Substitutions in a nanobody against a YdhG-like protein

The target is a YdhG-like domain-containing protein from Thermosyntropha: MDLSRLLAQKHLYSEERLVEECHTLISRLYPGLAVRWAKIYGKRWAFIKGNQEGLSLHAEKYQLSPHIGIILDNPEAISPEDKKELLAALKECFNHGTG

The starting nanobody, numbered sequentially along its chain, is: EVQLQASGGGLVQAGGSLRLSCAASGRTDSIYAMAWFRQAPGKEREFVTAIKLLSNRTSYTDSVKGRFTISRDNAKNTVYLEMNSLKPEDTAVYYCATEVGARGGYLSGEENYDYWGQGTQVTVSS

Backbone model:
């Protein structure tokens, strides 16, 4: 799986590059899932990437790191089990590996 | 476009073991799951096992639990089916298949798999 390879190489990428790579992989793995990305500044989320068709009243926001969040605009398009697994992998991906 | 190559079939005595391989090539970066199905003569094709590539979570049909193990090589887009304690009723053509992009159904759902290998014959003699 290419996300597994990305996780192994995450230390070679900037956060911006990781967002781009993860977004591409998610769009291929879960083509029905509408995903946006944001930088987090305290309580404010500043949009940086993704589809802006988000008139969904059911959007879910998840913090992946102190500075990066993901927004699922149609969370019903992914099963709860797959969502849990994807979020866990993404949180690991944006962990810089500092001990 | 994903191409699948299944191999490792053969003739084996009941109680024996075989290891099948399925190598994926082409655009493999979005493979959600890989699975094995089998079809015995005169029977419908049936689910055997699958693995989700993100989590390595596996699913098995009841008749093979404890005897068959699916695994994968992370460095290659290859899955393996280790078949132990083989029975004559395991005789079938074994097909590997890939689900590219999650469909939201069960891993056992044949309709969720986009690309299929040519199959490899497994024959278990009594």
């Amino acid at each position: 799986m290419d996300l597994s390879r990305l996780l192994a190489q995450k230390h070679l990428y900037s956060e911006e590059r990781l967002v781009e790579e993860c977004h591409t992989l998610i769009s291929r793995l879960y083509p029905g899932l509408a995903v946006r990305w944001a930088k987090i500044y305290g309580k404010r989320w500043a949009f940086i990437k993704g589809n802006q068709e988000g008139l969904s009243l059911h959007a879910e926001k998840y913090q992946l790191s102190p500075h990066i969040g993901i927004i699922l605009d149609n969370p019903e398009a992914i099963s709860p089990e797959d969502k849990k697994e994807l979020l866990a992998a993404l949180k690991e991906c944006f962990n810089h590996g500092t001990g | 476009e994903v191409q699948l190559q299944a191999s490792g079939g053969g003739l084996v005595q009941a109680g024996g073991s075989l290891r099948l391989s399925c190598a994926a090539s082409g655009r493999t970066d979005s493979i959600y799951a890989m699975a094995w199905f089998r079809q015995a003569p005169g029977k419908e094709r049936e689910f055997v096992t699958a693995i989700k590539l993100l989590s390595n979570r596996t699913s098995y049909t009841d008749s093979v639990k404890g005897r068959f193990t699916i695994s994968r090589d992370n460095a290659k887009n290859t899955v393996y089916l280790e078949m132990n304690s083989l029975k004559p009723e395991d005789t079938a053509v074994y097909y590997c298949a890939t689900e590219v992009g999650a469909r939201g159904g069960y891993l056992s759902g044949e309709e969720n798999y986009d690309y299929w290998g040519q199959g490899t014959q497994v024959t278990v003699s009594s």

All structures and binding outcomes here are computational predictions, and none has been measured.

Round 1 makes Leu53Pro in the binder's CDR2, and the modelled interface improves. Leucine only grazes the target's Ser4, and proline does the same, so the contacts do not explain the gain. Proline restricts the backbone and may steady the loop. This variant becomes the reference, the best design so far, on which the next round builds.

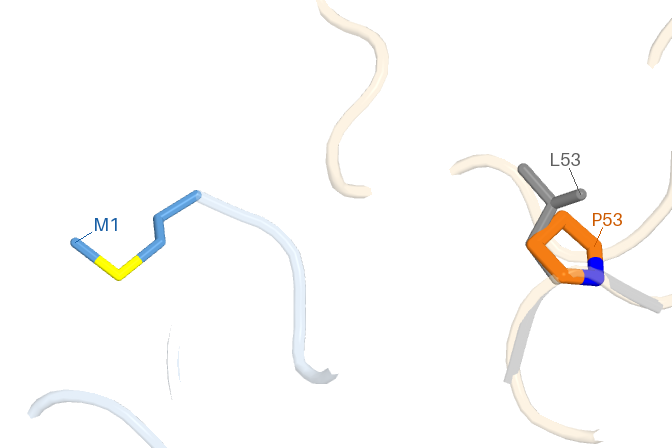
Leu53Pro near the target's Met1, with the old side chain in gray, the new one in orange and target residues in blue. In every panel, a dashed line is a polar contact in that particular model; the text goes by what most predictions agree on, which may be fewer bonds.

Round 2 tries Gly101Phe in CDR3, and the modelled interface deteriorates sharply. The glycine lies at the edge of contact with the target's Arg28, Leu29 and Pro31, while the variant has no reliable docked position. In this sequence, the loop may struggle to accommodate a large ring in place of flexible glycine. The reference stands.

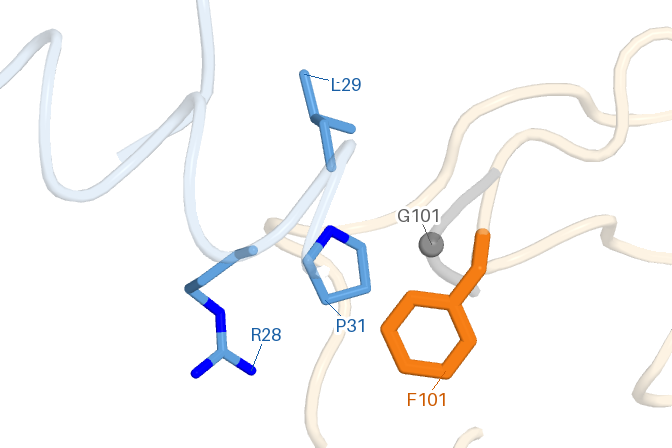
Gly101Phe with the target's Arg28, Leu29 and Pro31.

With Ser55Thr in CDR2, round 3 brings a large deterioration in the modelled interface. Serine rests against the target's Glu85 and hydrogen bonds to it, but with threonine the complex cannot be placed confidently. The hydroxyl is still available, so the added methyl may disturb the local fit or backbone. Ser55 stays.

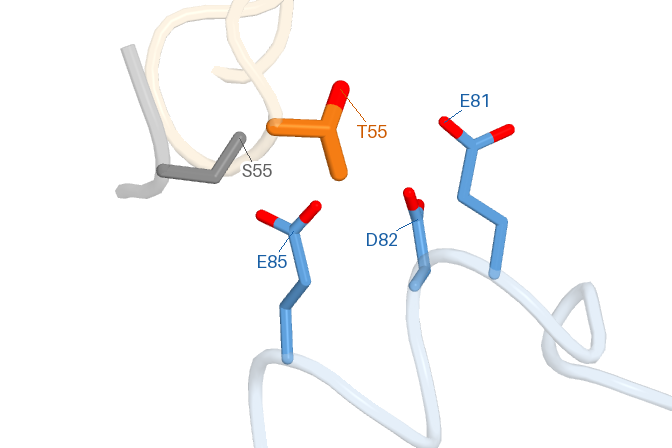
Ser55Thr with the target's Glu81, Asp82 and Glu85.

Round 4 combines Ser30Glu in CDR1, Leu54Phe and Arg57Asn in CDR2, and Ala102Trp in CDR3. The modelled interface deteriorates badly, with no dependable pose. In the reference, Ser30 leans on the target's Arg28, Leu54 packs against Leu3, Glu85 and Leu86, and Arg57 forms salt bridges with Glu81 and Glu85. Ala102 sits against the target's Tyr30 and makes a main-chain hydrogen bond with Leu29. Crowding by the new rings and loss of the positive charge are both plausible causes, and the whole set is dropped.

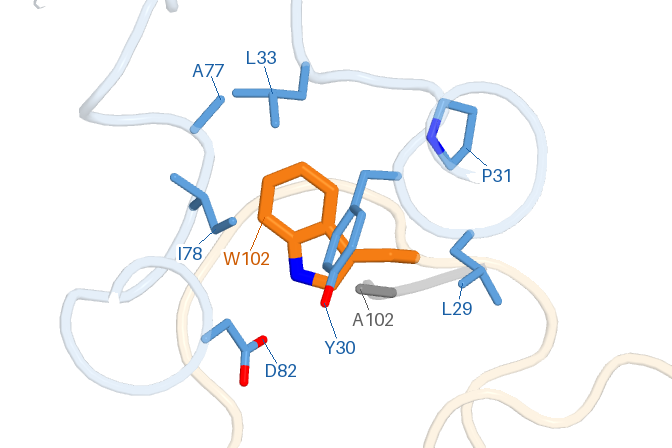
Ala102Trp with the target's Leu29, Tyr30, Pro31 and Asp82 among the surrounding residues.

Round 5 makes Glu99Met, Gly101Phe and Tyr106Leu, all in CDR3, and the modelled interface improves. Where glycine only skimmed the surface, Phe101 now packs against the target's Leu29 and Pro31, nonpolar partners that suit an aromatic ring. The binder's Leu54 also trades its contact with Glu85 for one with Ala89. Positions 99 and 106 have no lasting target contact before or after. Since the same phenylalanine fared poorly alone in round 2, its companions may help the loop present it, though we cannot say which matters. All three enter the reference.

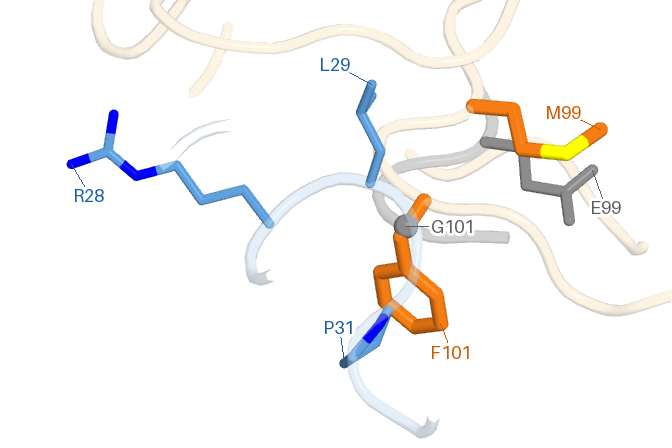
Gly101Phe and Glu99Met with the target's Arg28, Leu29 and Pro31.

In round 6, CDR3 receives Ala102Ser, Leu106Tyr, Gly109Arg and Asn112Tyr, giving an improvement in the modelled interface. Ser102 keeps alanine's main-chain bond to the target's Leu29 and its packing on Tyr30, and adds a hydrogen bond to Asp82, a natural partner for a small hydroxyl side chain. The other three positions make no persistent target contact with either residue. Elsewhere, the binder's Arg57 gains packing on Glu85, and its Asn74 leaves Ser4. The new bond is an attractive explanation, but this round does not isolate it. The variant becomes the reference, and with Tyr106 restored, Phe101 evidently does not require leucine there.

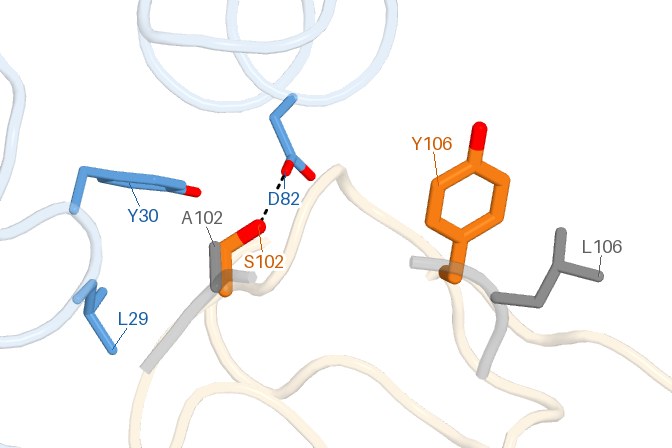
Ala102Ser and Leu106Tyr with the target's Leu29, Tyr30 and Asp82.

Round 7 pairs Leu54Asn and Arg57Lys in CDR2 with Gly104Ala and Gly105Asp in CDR3. The modelled interface deteriorates greatly, and no convincing complex emerges. Leu54 had covered a hydrophobic patch formed by the target's helical residues Leu3, Leu86 and Ala89, a poor setting for asparagine. Arg57 had rested on Glu85, and both glycines had brushed Ser79. Gly105 is also near the target's Asp82, which could repel an aspartate. These effects cannot be separated, and none of the substitutions is kept.

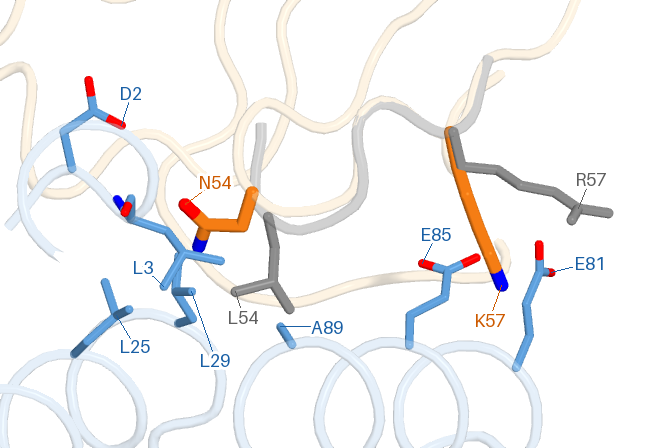
Leu54Asn and Arg57Lys laid onto the reference pose, with target residues including Leu3, Glu81, Glu85 and Ala89.

Met34Val in CDR1, the substitution of round 8, leaves the modelled interface essentially unchanged. Neither side chain has a steady contact with the target, consistent with a neutral exchange of hydrophobic residues away from the binding surface. The reference keeps methionine.

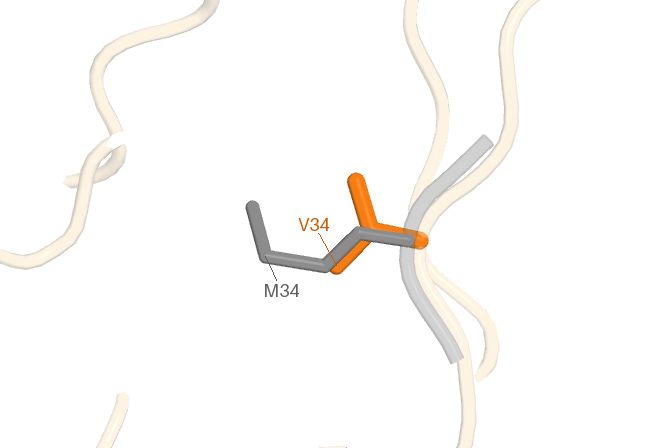
Met34Val, with no target residue close enough to be drawn.

Round 9 tests Lys52Arg in CDR2, and the modelled interface deteriorates steeply. Lysine forms salt bridges with an acidic cluster on a target helix, made of Glu81, Asp82 and Glu85. Arginine keeps Asp82 and Glu85 and finds a hydrogen bond to the target's Tyr30, but loses Glu81. Positive charge alone therefore seems insufficient, and lysine's compact ammonium group probably fits the cluster better than a broad, flat guanidinium. Lys52 is retained.

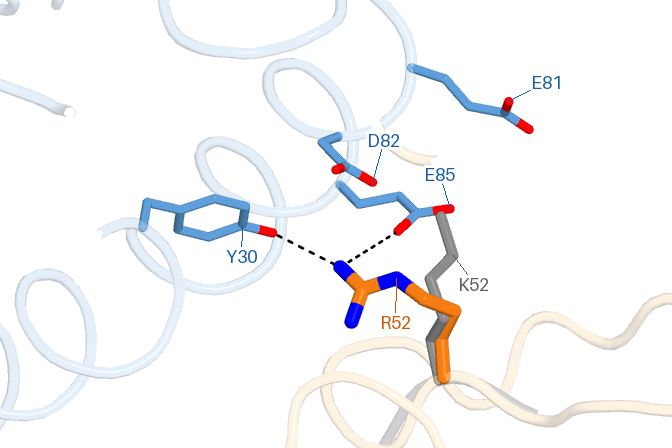
Lys52Arg with the target's Tyr30, Glu81, Asp82 and Glu85.

Round 10 brings together Ser30Pro, Leu54Ala, Ser55Ala and Gly105His, spanning all three CDRs. The modelled interface suffers a large deterioration and the pose becomes uncertain. The alanines remove most of the side chain that covers the target's Leu3, Leu86 and Ala89, along with the hydroxyl that bonds to Glu85. Proline could distort CDR1 where it meets the target's Arg28, and histidine adds bulk near Ser79 and Asp82. Any of these could contribute, and the reference is unchanged.

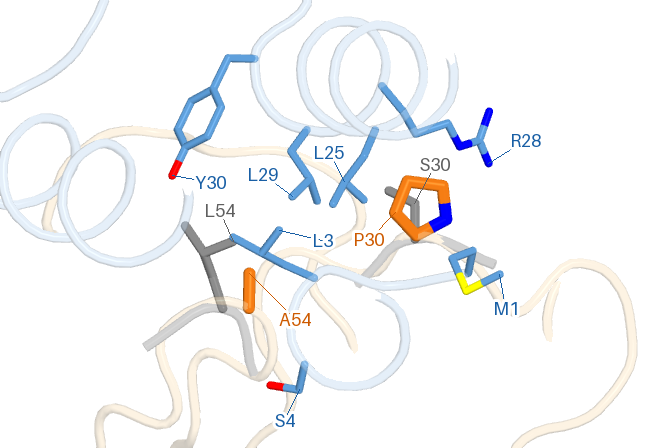
Leu54Ala and Ser30Pro with target residues including Leu3, Leu25, Arg28 and Leu29.

Round 11 makes Pro53Leu, Phe101Gly and Tyr112Gln, and the modelled interface deteriorates. Glycine gives up the ring's packing on the target's Leu29 and Pro31, leaving only a glancing approach to them and Arg28. Leu53 grazes Ser4, which proline no longer steadily reaches, and position 112 stays out of contact. The binder's Asp29 gains packing on Arg28, and its Leu54 on Glu85, while Arg57 loses its packing there. Loss of the ring may be part of the cost, though the helpful proline of round 1 goes with it. The set is not adopted.

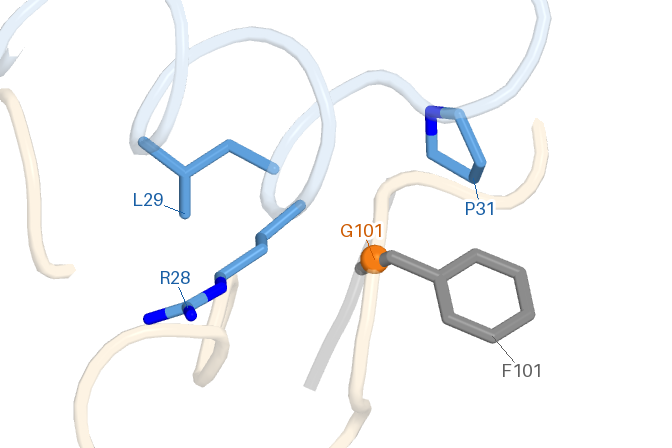
Phe101Gly with the target's Arg28, Leu29 and Pro31.

Phe101Gly, Ser102Ala and Tyr112Asn make up round 12, in which the modelled interface deteriorates. The packing of position 101 on the target's Leu29 and Pro31 fades, and position 102 loses its bond to Asp82 while still holding Leu29 and Tyr30. Position 112 again has no steady partner. The binder's Asp29 picks up contacts with Met1 and Arg28, and Leu54 with Glu85, but these apparently do not compensate. The reference holds.

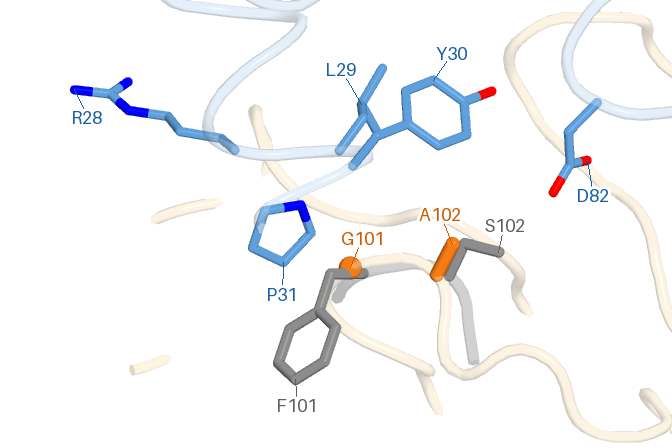
Ser102Ala and Phe101Gly with the target's Arg28, Leu29, Tyr30, Pro31 and Asp82.

Round 13 makes Ser102Ala alone, and the modelled interface deteriorates heavily. The main-chain bond to the target's Leu29 and the packing on Tyr30 survive, and the binder's Ser30 even gains contact with Leu29, but the hydrogen bond to Asp82 disappears. This isolates the hydroxyl and argues that it matters in the reference, which keeps it. The drop exceeds that of round 12, which included the same substitution, so the effects are not simply additive. Perhaps the serine matters most when Phe101 is beside it.

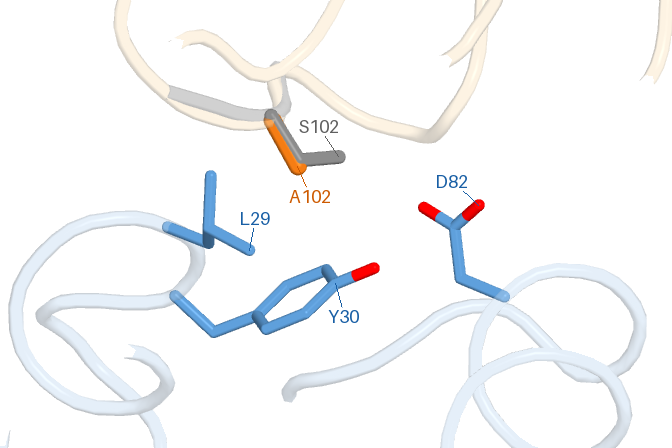
Ser102Ala with the target's Leu29, Tyr30 and Asp82.

Lys52His follows in round 14, with a severe deterioration of the modelled interface. Lysine's salt bridges to the target's Glu81, Asp82 and Glu85 give way to a complex with no trustworthy pose. Histidine is shorter and mostly neutral at physiological pH. Taken with the arginine result, this suggests that the site needs lysine's combination of charge, reach and shape, and lysine stays.

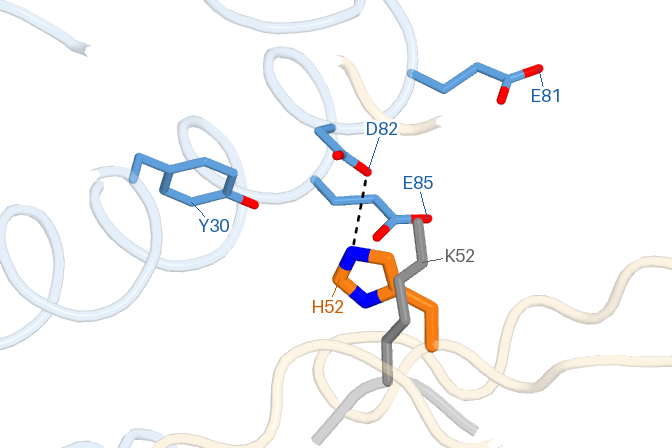
Lys52His with the target's Tyr30, Glu81, Asp82 and Glu85.

Round 15 introduces Ser30Arg, Ser55Val, Arg57Thr and Gly105Arg, and the modelled interface deteriorates strongly. Val55 packs on the target's Glu85, Leu86 and Ala89 but cannot make serine's hydrogen bond, although Thr57 now bonds to Glu85 as well as resting on it. Arg30 only skims the target's Arg28 and Leu29, where serine had packed on Arg28, and Arg105 shifts from glycine's light contacts with Ser79 and Asp82 to one with Glu81.

The surroundings rearrange too. The binder's Leu54 loses Leu86 and Ala89, its Tyr32 loses packing on Asp82, and its Arg27 comes near the like-charged Arg28. New contacts from the binder's Asp29 to Asp2 and Asn77 to Ser4 do not appear to offset this. Valine may be displacing Leu54, but no single cause is established, and the variant is discarded.

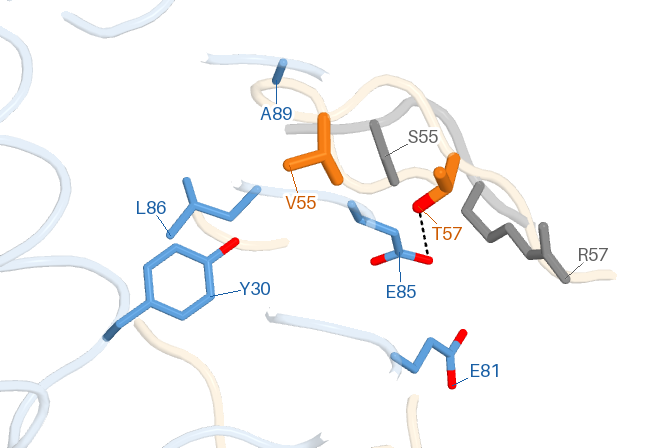
Ser55Val and Arg57Thr with the target's Tyr30, Glu81, Glu85, Leu86 and Ala89.

In round 16, Ser102Pro causes a large deterioration in the modelled interface. Serine had bonded to the target's Leu29 through its backbone and to Asp82 through its side chain while packing on Tyr30, and the proline variant cannot be docked with confidence. Proline lacks both a hydroxyl and a backbone NH, so it could compromise both bonds as well as bend the loop. Serine remains.

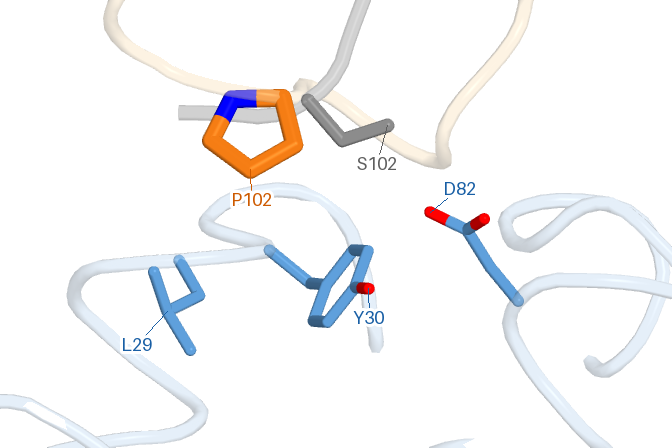
Ser102Pro with the target's Leu29, Tyr30 and Asp82.

Round 17 places Ile31Lys in CDR1, and the modelled interface deteriorates sharply. Both side chains make only faint contact with the target's Leu29, so the direct contacts explain little. Around them, the binder's Ser30 loses Arg28, its Leu54 exchanges Ala89 for Glu85, and framework Arg72 loses a hydrogen bond to Ser4. Isoleucine may support the arrangement of the loops in a way that charged lysine cannot, and it is kept.

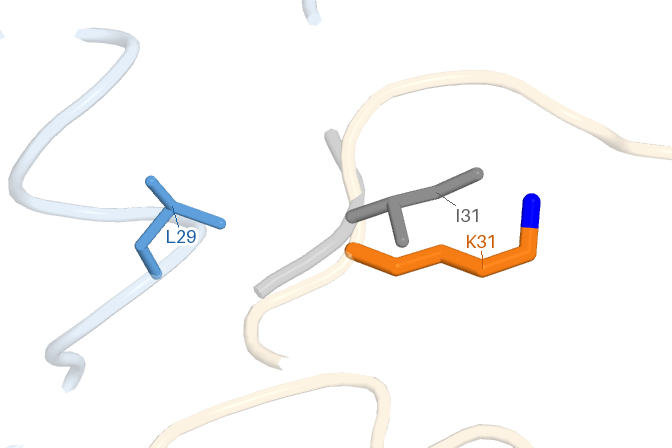
Ile31Lys with the target's Leu29.

The best design overall is the reference from round 6, carrying Leu53Pro, Glu99Met, Gly101Phe, Ala102Ser, Gly109Arg and Asn112Tyr. Its modelled interface is far better than the starting one, although the prediction is only moderately confident.

Its sequence is: EVQLQASGGGLVQAGGSLRLSCAASGRTDSIYAMAWFRQAPGKEREFVTAIKPLSNRTSYTDSVKGRFTISRDNAKNTVYLEMNSLKPEDTAVYYCATMVFSRGGYLSREEYYDYWGQGTQVTVSS

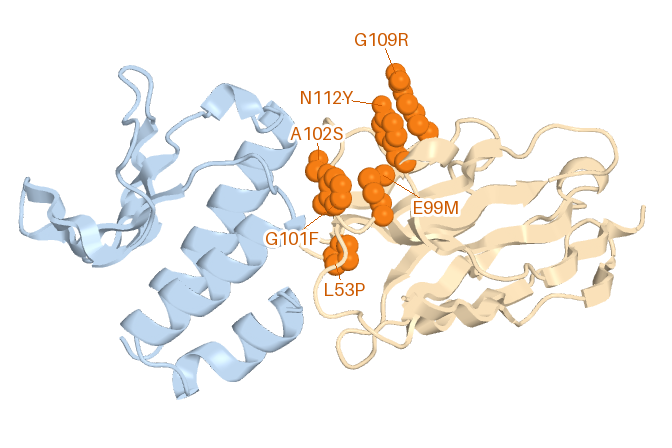
The final complex, with the target in pale blue, the binder in pale orange and side chains that differ from the start as orange spheres.

The predictions favor a binder that meets the target's acidic helix with precisely fitted polar groups: lysine at 52 for Glu81, Asp82 and Glu85, and small hydroxyls at 55 for Glu85 and at 102 for Asp82. Position 102 also pairs its backbone with the target's Leu29. The binder's Tyr32 adds packing on Tyr30 and a bond to Asp82, and Arg57 rests on Glu85. At the edge, the binder's Asp29 and Ser30 engage Arg28, and Arg72 engages Asp2 and Ser4, though these contacts were not tested individually.

On the nonpolar surfaces, the predictions favor leucine at 54 over the target's Leu3, Leu86 and Ala89, although its replacements came only in groups. Phenylalanine at 101 suits Leu29 and Pro31, but appears helpful only alongside other CDR3 changes, possibly Met99. Pro53 and Ile31 are preferred despite having little direct contact. The substitutions to avoid, on these predictions, are arginine or histidine at 52, threonine at 55, alanine or proline in place of Ser102, and lysine at 31. Even conservative changes can be costly where the fit is this specific.